# Fitting a minibinder to a barstar domain

This site on a barstar (barnase inhibitor) domain-containing protein from Roseobacteraceae poses a mixed chemical problem. Aromatic and aliphatic side chains lie beside charged groups and exposed backbone, so a binder must cover a greasy surface while accommodating its polar neighbours. All structures and outcomes here are computed predictions, not measurements.

Target sequence: MPGHFKVYAEHRLAFLKFSGAAHIDDCFEIVSALIASPEWCSEYAIFIDNSGVTTYTGDFEDLQRFCGHLTDTGAFENPRMDVVYYAPSDLSFGIARMTQQVLGPRFPFRIHVYRDAGPALAKLGLEGTDLAKCSTFA

Starting binder, 65 residues: GTEAGKEAFLELKGGNIAEVQLMLQFFNNAKSEAEQREVLEIAAKAFLDEDDYEEFIEYLDDLDV

A model of the two together, with the target as the first chain:
Amino acid sequence: MPGHFKVYAEHRLAFLKFSGAAHIDDCFEIVSALIASPEWCSEYAIFIDNSGVTTYTGDFEDLQRFCGHLTDTGAFENPRMDVVYYAPSDLSFGIARMTQQVLGPRFPFRIHVYRDAGPALAKLGLEGTDLAKCSTFA
Amino acid sequence: GTEAGKEAFLELKGGNIAEVQLMLQFFNNAKSEAEQREVLEIAAKAFLDEDDYEEFIEYLDDLDV
């Protein structure tokens, strides 16, 4: 599954986009690259664009393992961090909701899941910015 | 048990077809009855409002799931 990130320091935001066949191992690879980036700050919000996800592979044990990996990083302990999923398809929405329920009890950050890009951006105060155009990564 | 857990899963409402298929896959692939219960609670939390969730948890307890 190809995944990409870009840090928008001017918006205090990390923007992540996933597409194709989803597997949690690829997600952790991108998250690991993000937290290693000198541009990222643990005070930034995270916006995750799942609109390109077309298939899913994995099981509940994979999600539990992902949680363990995130815990091991020590990078996700900020209770003021907002994580927003944009997940318009039924599949992407289901993946995001399961992730929210698995991660929610284990981490202090807040996860929000939206089917529409407008409300998703608005959650982070970004409804009037060009970030909606950046979701495709040129 | 597995049979009671599967019956409880089929009683869940509020998920779309893809969500239900994903959560059923997680339930069927769970490694233990404790994991099966956890999957059911996660699905219920995602699909149901707070009152219906609490009723569903009581239902699960009655089934010894």

Every mutation is in the binder. Residues mentioned with numbers below 50 belong to the binder, and those above 50 to the target. Each variant is built on and compared with the current lead, initially the starting binder.

## N16->K, K31->R and E38->T

In the binder's loops, N16 touches target D90 and K31 forms a salt bridge with E61. On helix 3, E38 rests against F60. What happens when all three change?

Result: The modelled interaction gets much weaker. No reliable pose emerges, so the loss cannot be traced to one mutation.

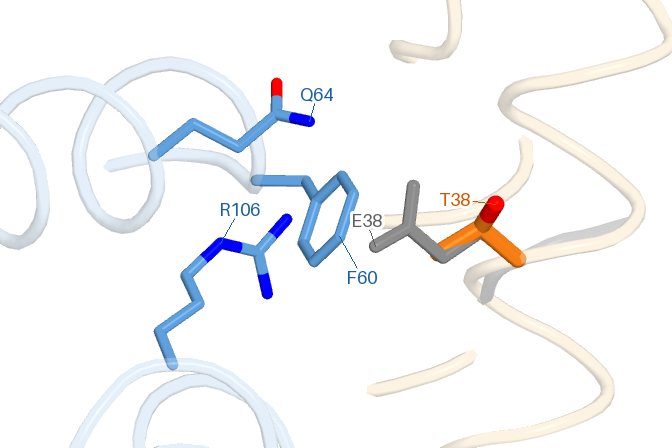
E38->T overlaid on the earlier pose, with the old side chain gray, the new one orange and target F60, Q64 and R106 blue. Only one of the repeated predictions is pictured each time, with dashes for its possible hydrogen bonds; a bond that most other predictions lack is treated as absent in the text.

## L22->K and E35->H

L22 on helix 2 sits against target Y56 and I95, while E35 on helix 3 grazes Q64. How do lysine and histidine fare?

Result: The predicted interaction weakens, and the binder's placement is uncertain. A charge entering a nonpolar patch is a plausible cause, though this pair does not isolate it.

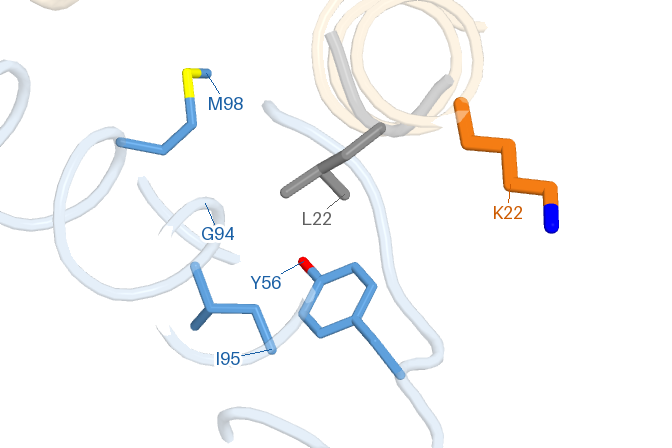
L22->K overlaid on the earlier pose, near target Y56, G94, I95 and M98.

## L22->K

What does lysine alone do in place of the leucine facing target Y56 and I95?

Result: Again the modelled interaction is weaker, with no dependable pose. Lysine suffices for a loss, probably because burying it strips water from its charge without supplying a partner.

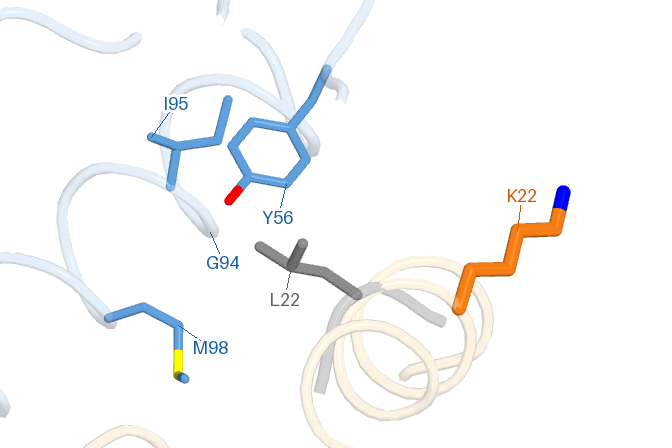
L22->K on the earlier pose, beside target Y56, G94, I95 and M98.

## E19->M

E19 on helix 2 touches target F93 and G94 and forms a salt bridge with R97. What follows from an uncharged methionine?

Result: The modelled interaction gets stronger, and this variant becomes the current lead. M19 keeps the F93 contact, L22 gains L91 and G94, and K45 gains a backbone hydrogen bond with R97, although M23 leaves M98. In this setting, the adjusted packing may outweigh the lost salt bridge.

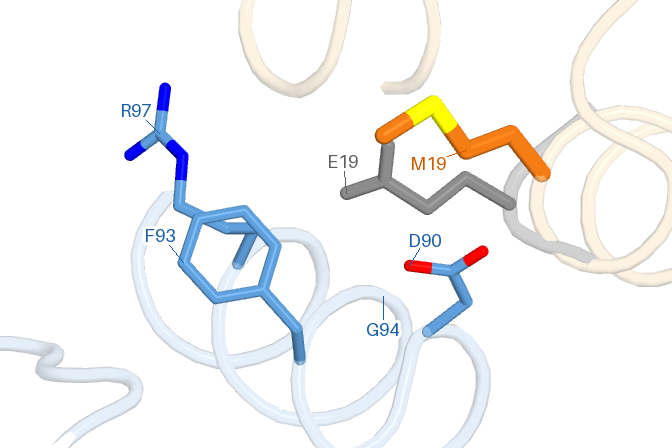
E19->M with target D90, F93, G94 and R97.

## M19->E, L22->V and F26->Y

Along helix 2, M19 meets target F93, and L22 meets L91, G94 and I95. F26 nestles among Y56, D59, F60, L63 and M98. What if glutamate returns alongside valine and tyrosine?

Result: The computed interaction is far weaker. E19 regains its R97 salt bridge and Y26 hydrogen-bonds to Y56, but V22 retains only G94, and K45 loses R97 and Q101. Thinner packing may contribute.

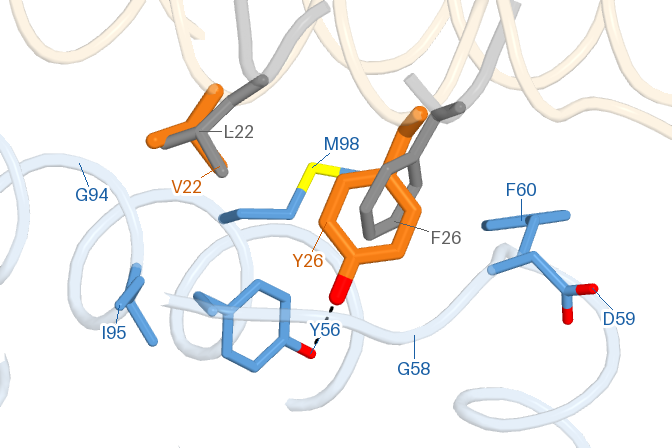
F26->Y and L22->V amid target Y56, F60, G94, I95 and M98.

## F26->Y and A43->G

F26 occupies the patch around target Y56 and F60, while A43 on helix 3 only brushes M98. What comes of adding a hydroxyl to one and removing a methyl from the other?

Result: This pair weakens the modelled interaction. Y26 keeps the ring's contacts and hydrogen-bonds to Y56, while L22 loses L91. Neither mutation can be singled out.

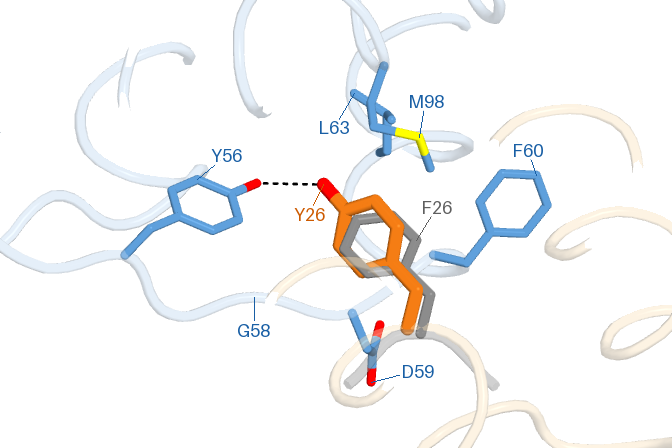
F26->Y with target Y56, G58, D59, F60, L63 and M98.

## E35->F, K45->N and A46->Y

On helix 3, E35 has no steady partner. K45 touches target Q101, A46 touches R97 and M98, and both make backbone hydrogen bonds with R97. How are two rings and an asparagine received?

Result: The predicted interaction weakens sharply. F35 reaches F60 and Q64, but N45 scarcely meets Q101, Y46 loses M98, and both hydrogen bonds disappear. The close fit beside R97 is probably disturbed.

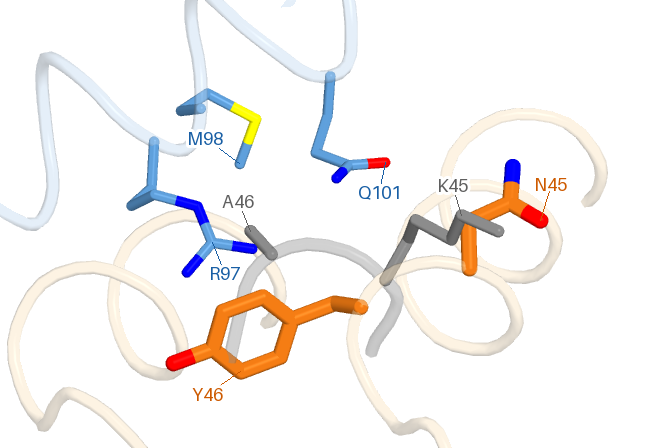
A46->Y and K45->N beside target R97, M98 and Q101.

## N16->L, L22->A and F47->I

N16 grazes target D90, L22 contacts L91, G94 and I95, and F47 on helix 3 covers G94 and M98. What do these aliphatic replacements do?

Result: A much weaker modelled interaction follows, without a trustworthy pose. Shrinking two nonpolar side chains together may leave the surface around G94 poorly covered.

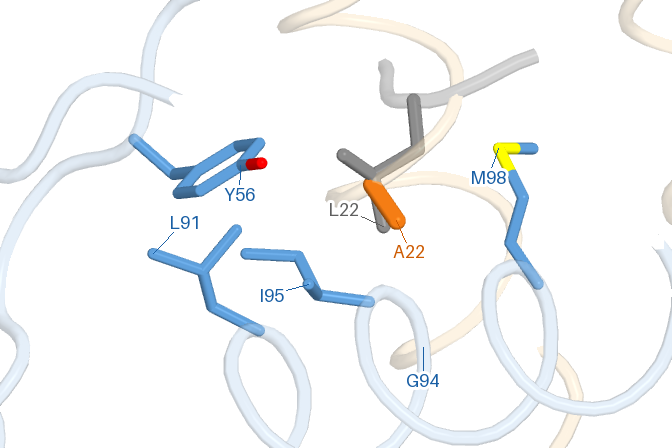
L22->A with target Y56, L91, G94, I95 and M98.

## A43->G

A43 makes only glancing contact with target M98. Does removing its methyl group matter?

Result: The computed interaction gets weaker. G43 still skims M98, and L22 loses L91. Glycine's flexibility might shift the packing in this particular lead, but the local contacts explain little.

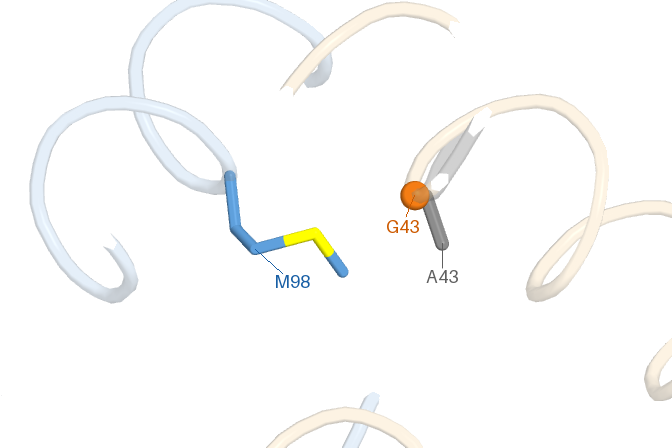
A43->G beside target M98.

## F26->W, E35->F and A46->Q

F26 lies among target Y56, F60 and their neighbours, E35 lacks a steady contact, and A46 adjoins R97 and M98. What happens when all three grow?

Result: The modelled interaction becomes far weaker, and the binder cannot be placed reliably. Crowding at position 26 or 46 is one possible reason.

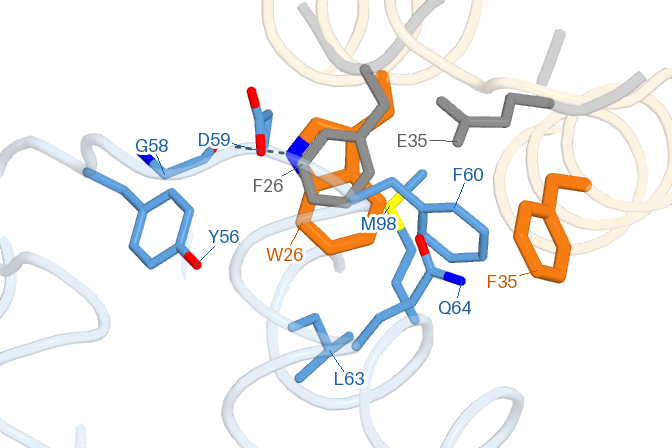
F26->W and E35->F near target Y56, F60, L63, Q64 and M98.

## L22->V

L22 spans target L91, G94 and I95. How does the shorter valine perform by itself?

Result: It greatly weakens the predicted interaction. V22 hardly reaches L91 and I95, while K45, A46 and F47 lose contacts with R97, M98 and G94, respectively. With these neighbours, valine seems to sit too far from the surface.

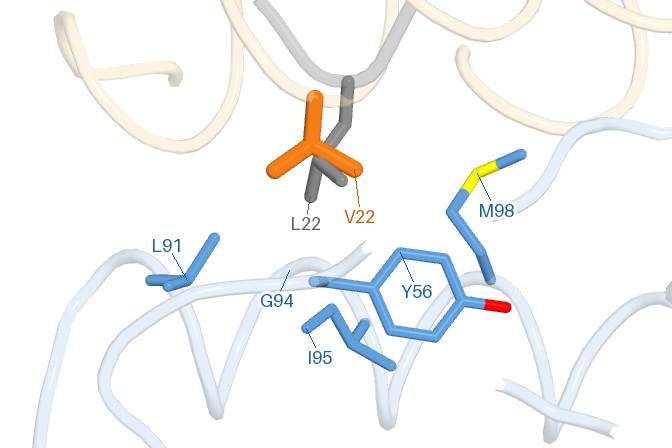
L22->V with target Y56, L91, G94, I95 and M98.

## L22->V and F26->Y

The current lead still has L22 against target L91, G94 and I95, and F26 by Y56 and F60. What do valine and tyrosine do together with M19 retained?

Result: The modelled interaction gets much stronger, and both mutations enter the current lead. V22 contacts Y56, I95 and M98, Y26 hydrogen-bonds to Y56, Q25 bonds to the Y56 backbone, and M23 regains M98. Since valine alone loses ground, tyrosine may seat the helix so that the shorter side chain fits.

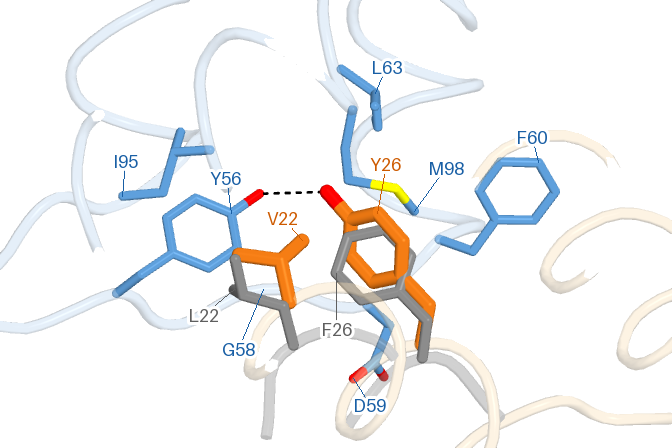
F26->Y and L22->V amid target Y56, F60, L63, I95 and M98.

## Q25->M and V39->T

Q25 on helix 2 hydrogen-bonds to the target backbone at Y56 and G58, and V39 on helix 3 leans on F60. What if the first turns nonpolar and the second polar?

Result: The computed interaction weakens. M25 lies along Y56, T57 and G58, and T39 still touches F60. Methionine's inability to replace the amide's hydrogen bonds may matter, as may a hydroxyl beside the ring.

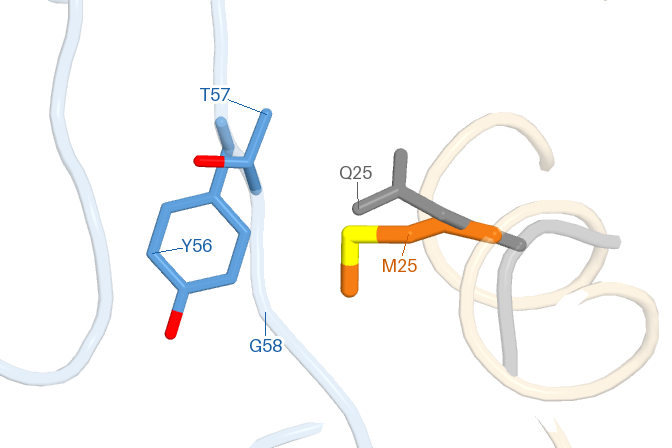
Q25->M beside target Y56, T57 and G58.

## Q21->Y, K45->T and A46->S

Q21 on helix 2 touches target L91, and K45 touches Q101. A46 meets R97 and M98, with a backbone hydrogen bond to R97. How do three hydroxyl-bearing replacements fare?

Result: The modelled interaction is much weaker. T45 and S46 both hydrogen-bond to R97, but Y21 only skims L91, and the N16 contact with D90 and M19 contact with F93 vanish. The new bonds apparently cannot repay these losses.

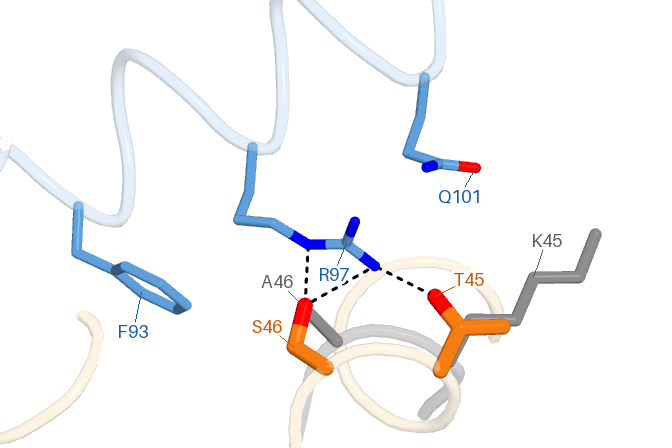
A46->S and K45->T near target F93, R97 and Q101, with the old binder overlaid on the new pose.

## A8->K, M19->E and A43->G

A8 on helix 1 has no steady target contact, M19 touches D90 and F93, and A43 now rests on M98. What follows from two charges and a glycine?

Result: The predicted interaction gets stronger, and all three mutations join the current lead. E19 forms a salt bridge with R115, despite lying near the negative D90. K8 finds no steady partner, and G43 just grazes M98. The bridge may help, but M19->E and A43->G both appear in earlier losses, and the contacts do not fully explain the reversal.

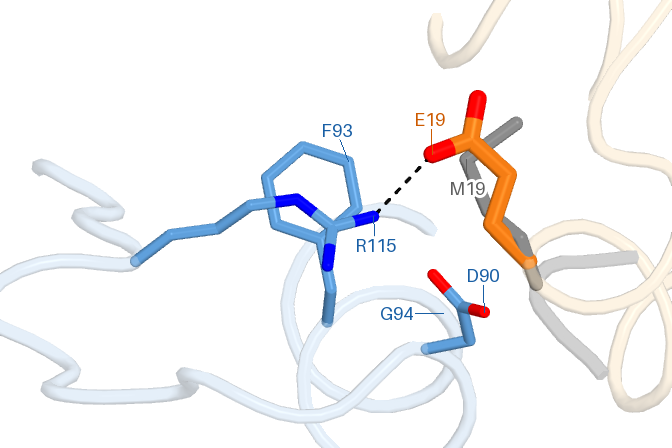
M19->E with target D90, F93, G94 and R115.

## N16->Y

Loop residue N16 now hydrogen-bonds to target D90. What does an aromatic ring do here?

Result: The modelled interaction weakens. Y16 makes no lasting contact, A18 loses D90, and V22 loses G94. The small amide probably helps position the start of helix 2.

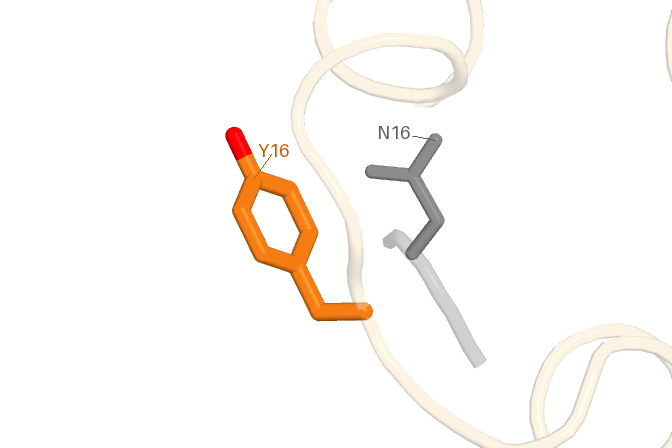
N16->Y, with the old binder overlaid on the new pose.

## N16->K and M23->W

N16 bonds to target D90, and M23 on helix 2 lies against M98. How do lysine and tryptophan compare?

Result: The computed interaction is weaker. K16 sits near the positive R115, and although W23 keeps M98, V22 loses G94 and I95. Repulsion, added bulk or both may be responsible.

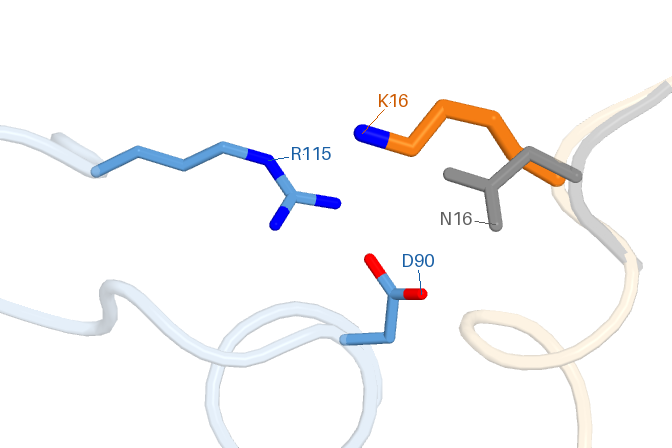
N16->K with target D90 and R115.

## What this target wants from a binder

The best design comes from the A8->K, M19->E and A43->G variant. It differs from the start by A8->K, L22->V, F26->Y and A43->G, and has a much stronger modelled interaction and a confidently predicted interface.

Final sequence: GTEAGKEKFLELKGGNIAEVQVMLQYFNNAKSEAEQREVLEIGAKAFLDEDDYEEFIEYLDDLDV

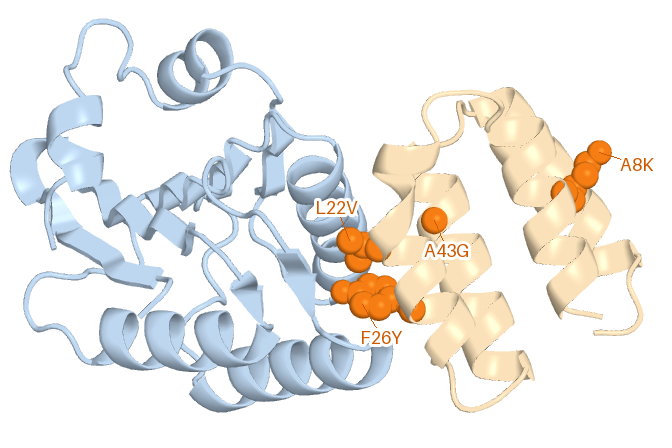
The final complex, with the target pale blue, the binder pale orange and side chains that differ from the start as orange spheres.

The predictions favor a largely nonpolar face on binder helices 2 and 3. V22 and Y26 work as a pair, covering target Y56, F60 and I95 and hydrogen-bonding to Y56. M23, V39, I42 and F47 complete the packing around F60 and M98, with a small A46 beside R97.

At the rim, they favor amides at 16 and 25 for target D90 and the G58 backbone, and retain the long K45 against Q101. Position 19 can take methionine or glutamate, and position 43 alanine or glycine, depending on the remaining sequence.

They disfavor lysine at 22, valine there without Y26, and tyrosine at 16. Variants with tryptophan at 23 or 26, or anything larger than alanine at 46, also give weaker predicted interactions, though those mutations are only tested alongside others.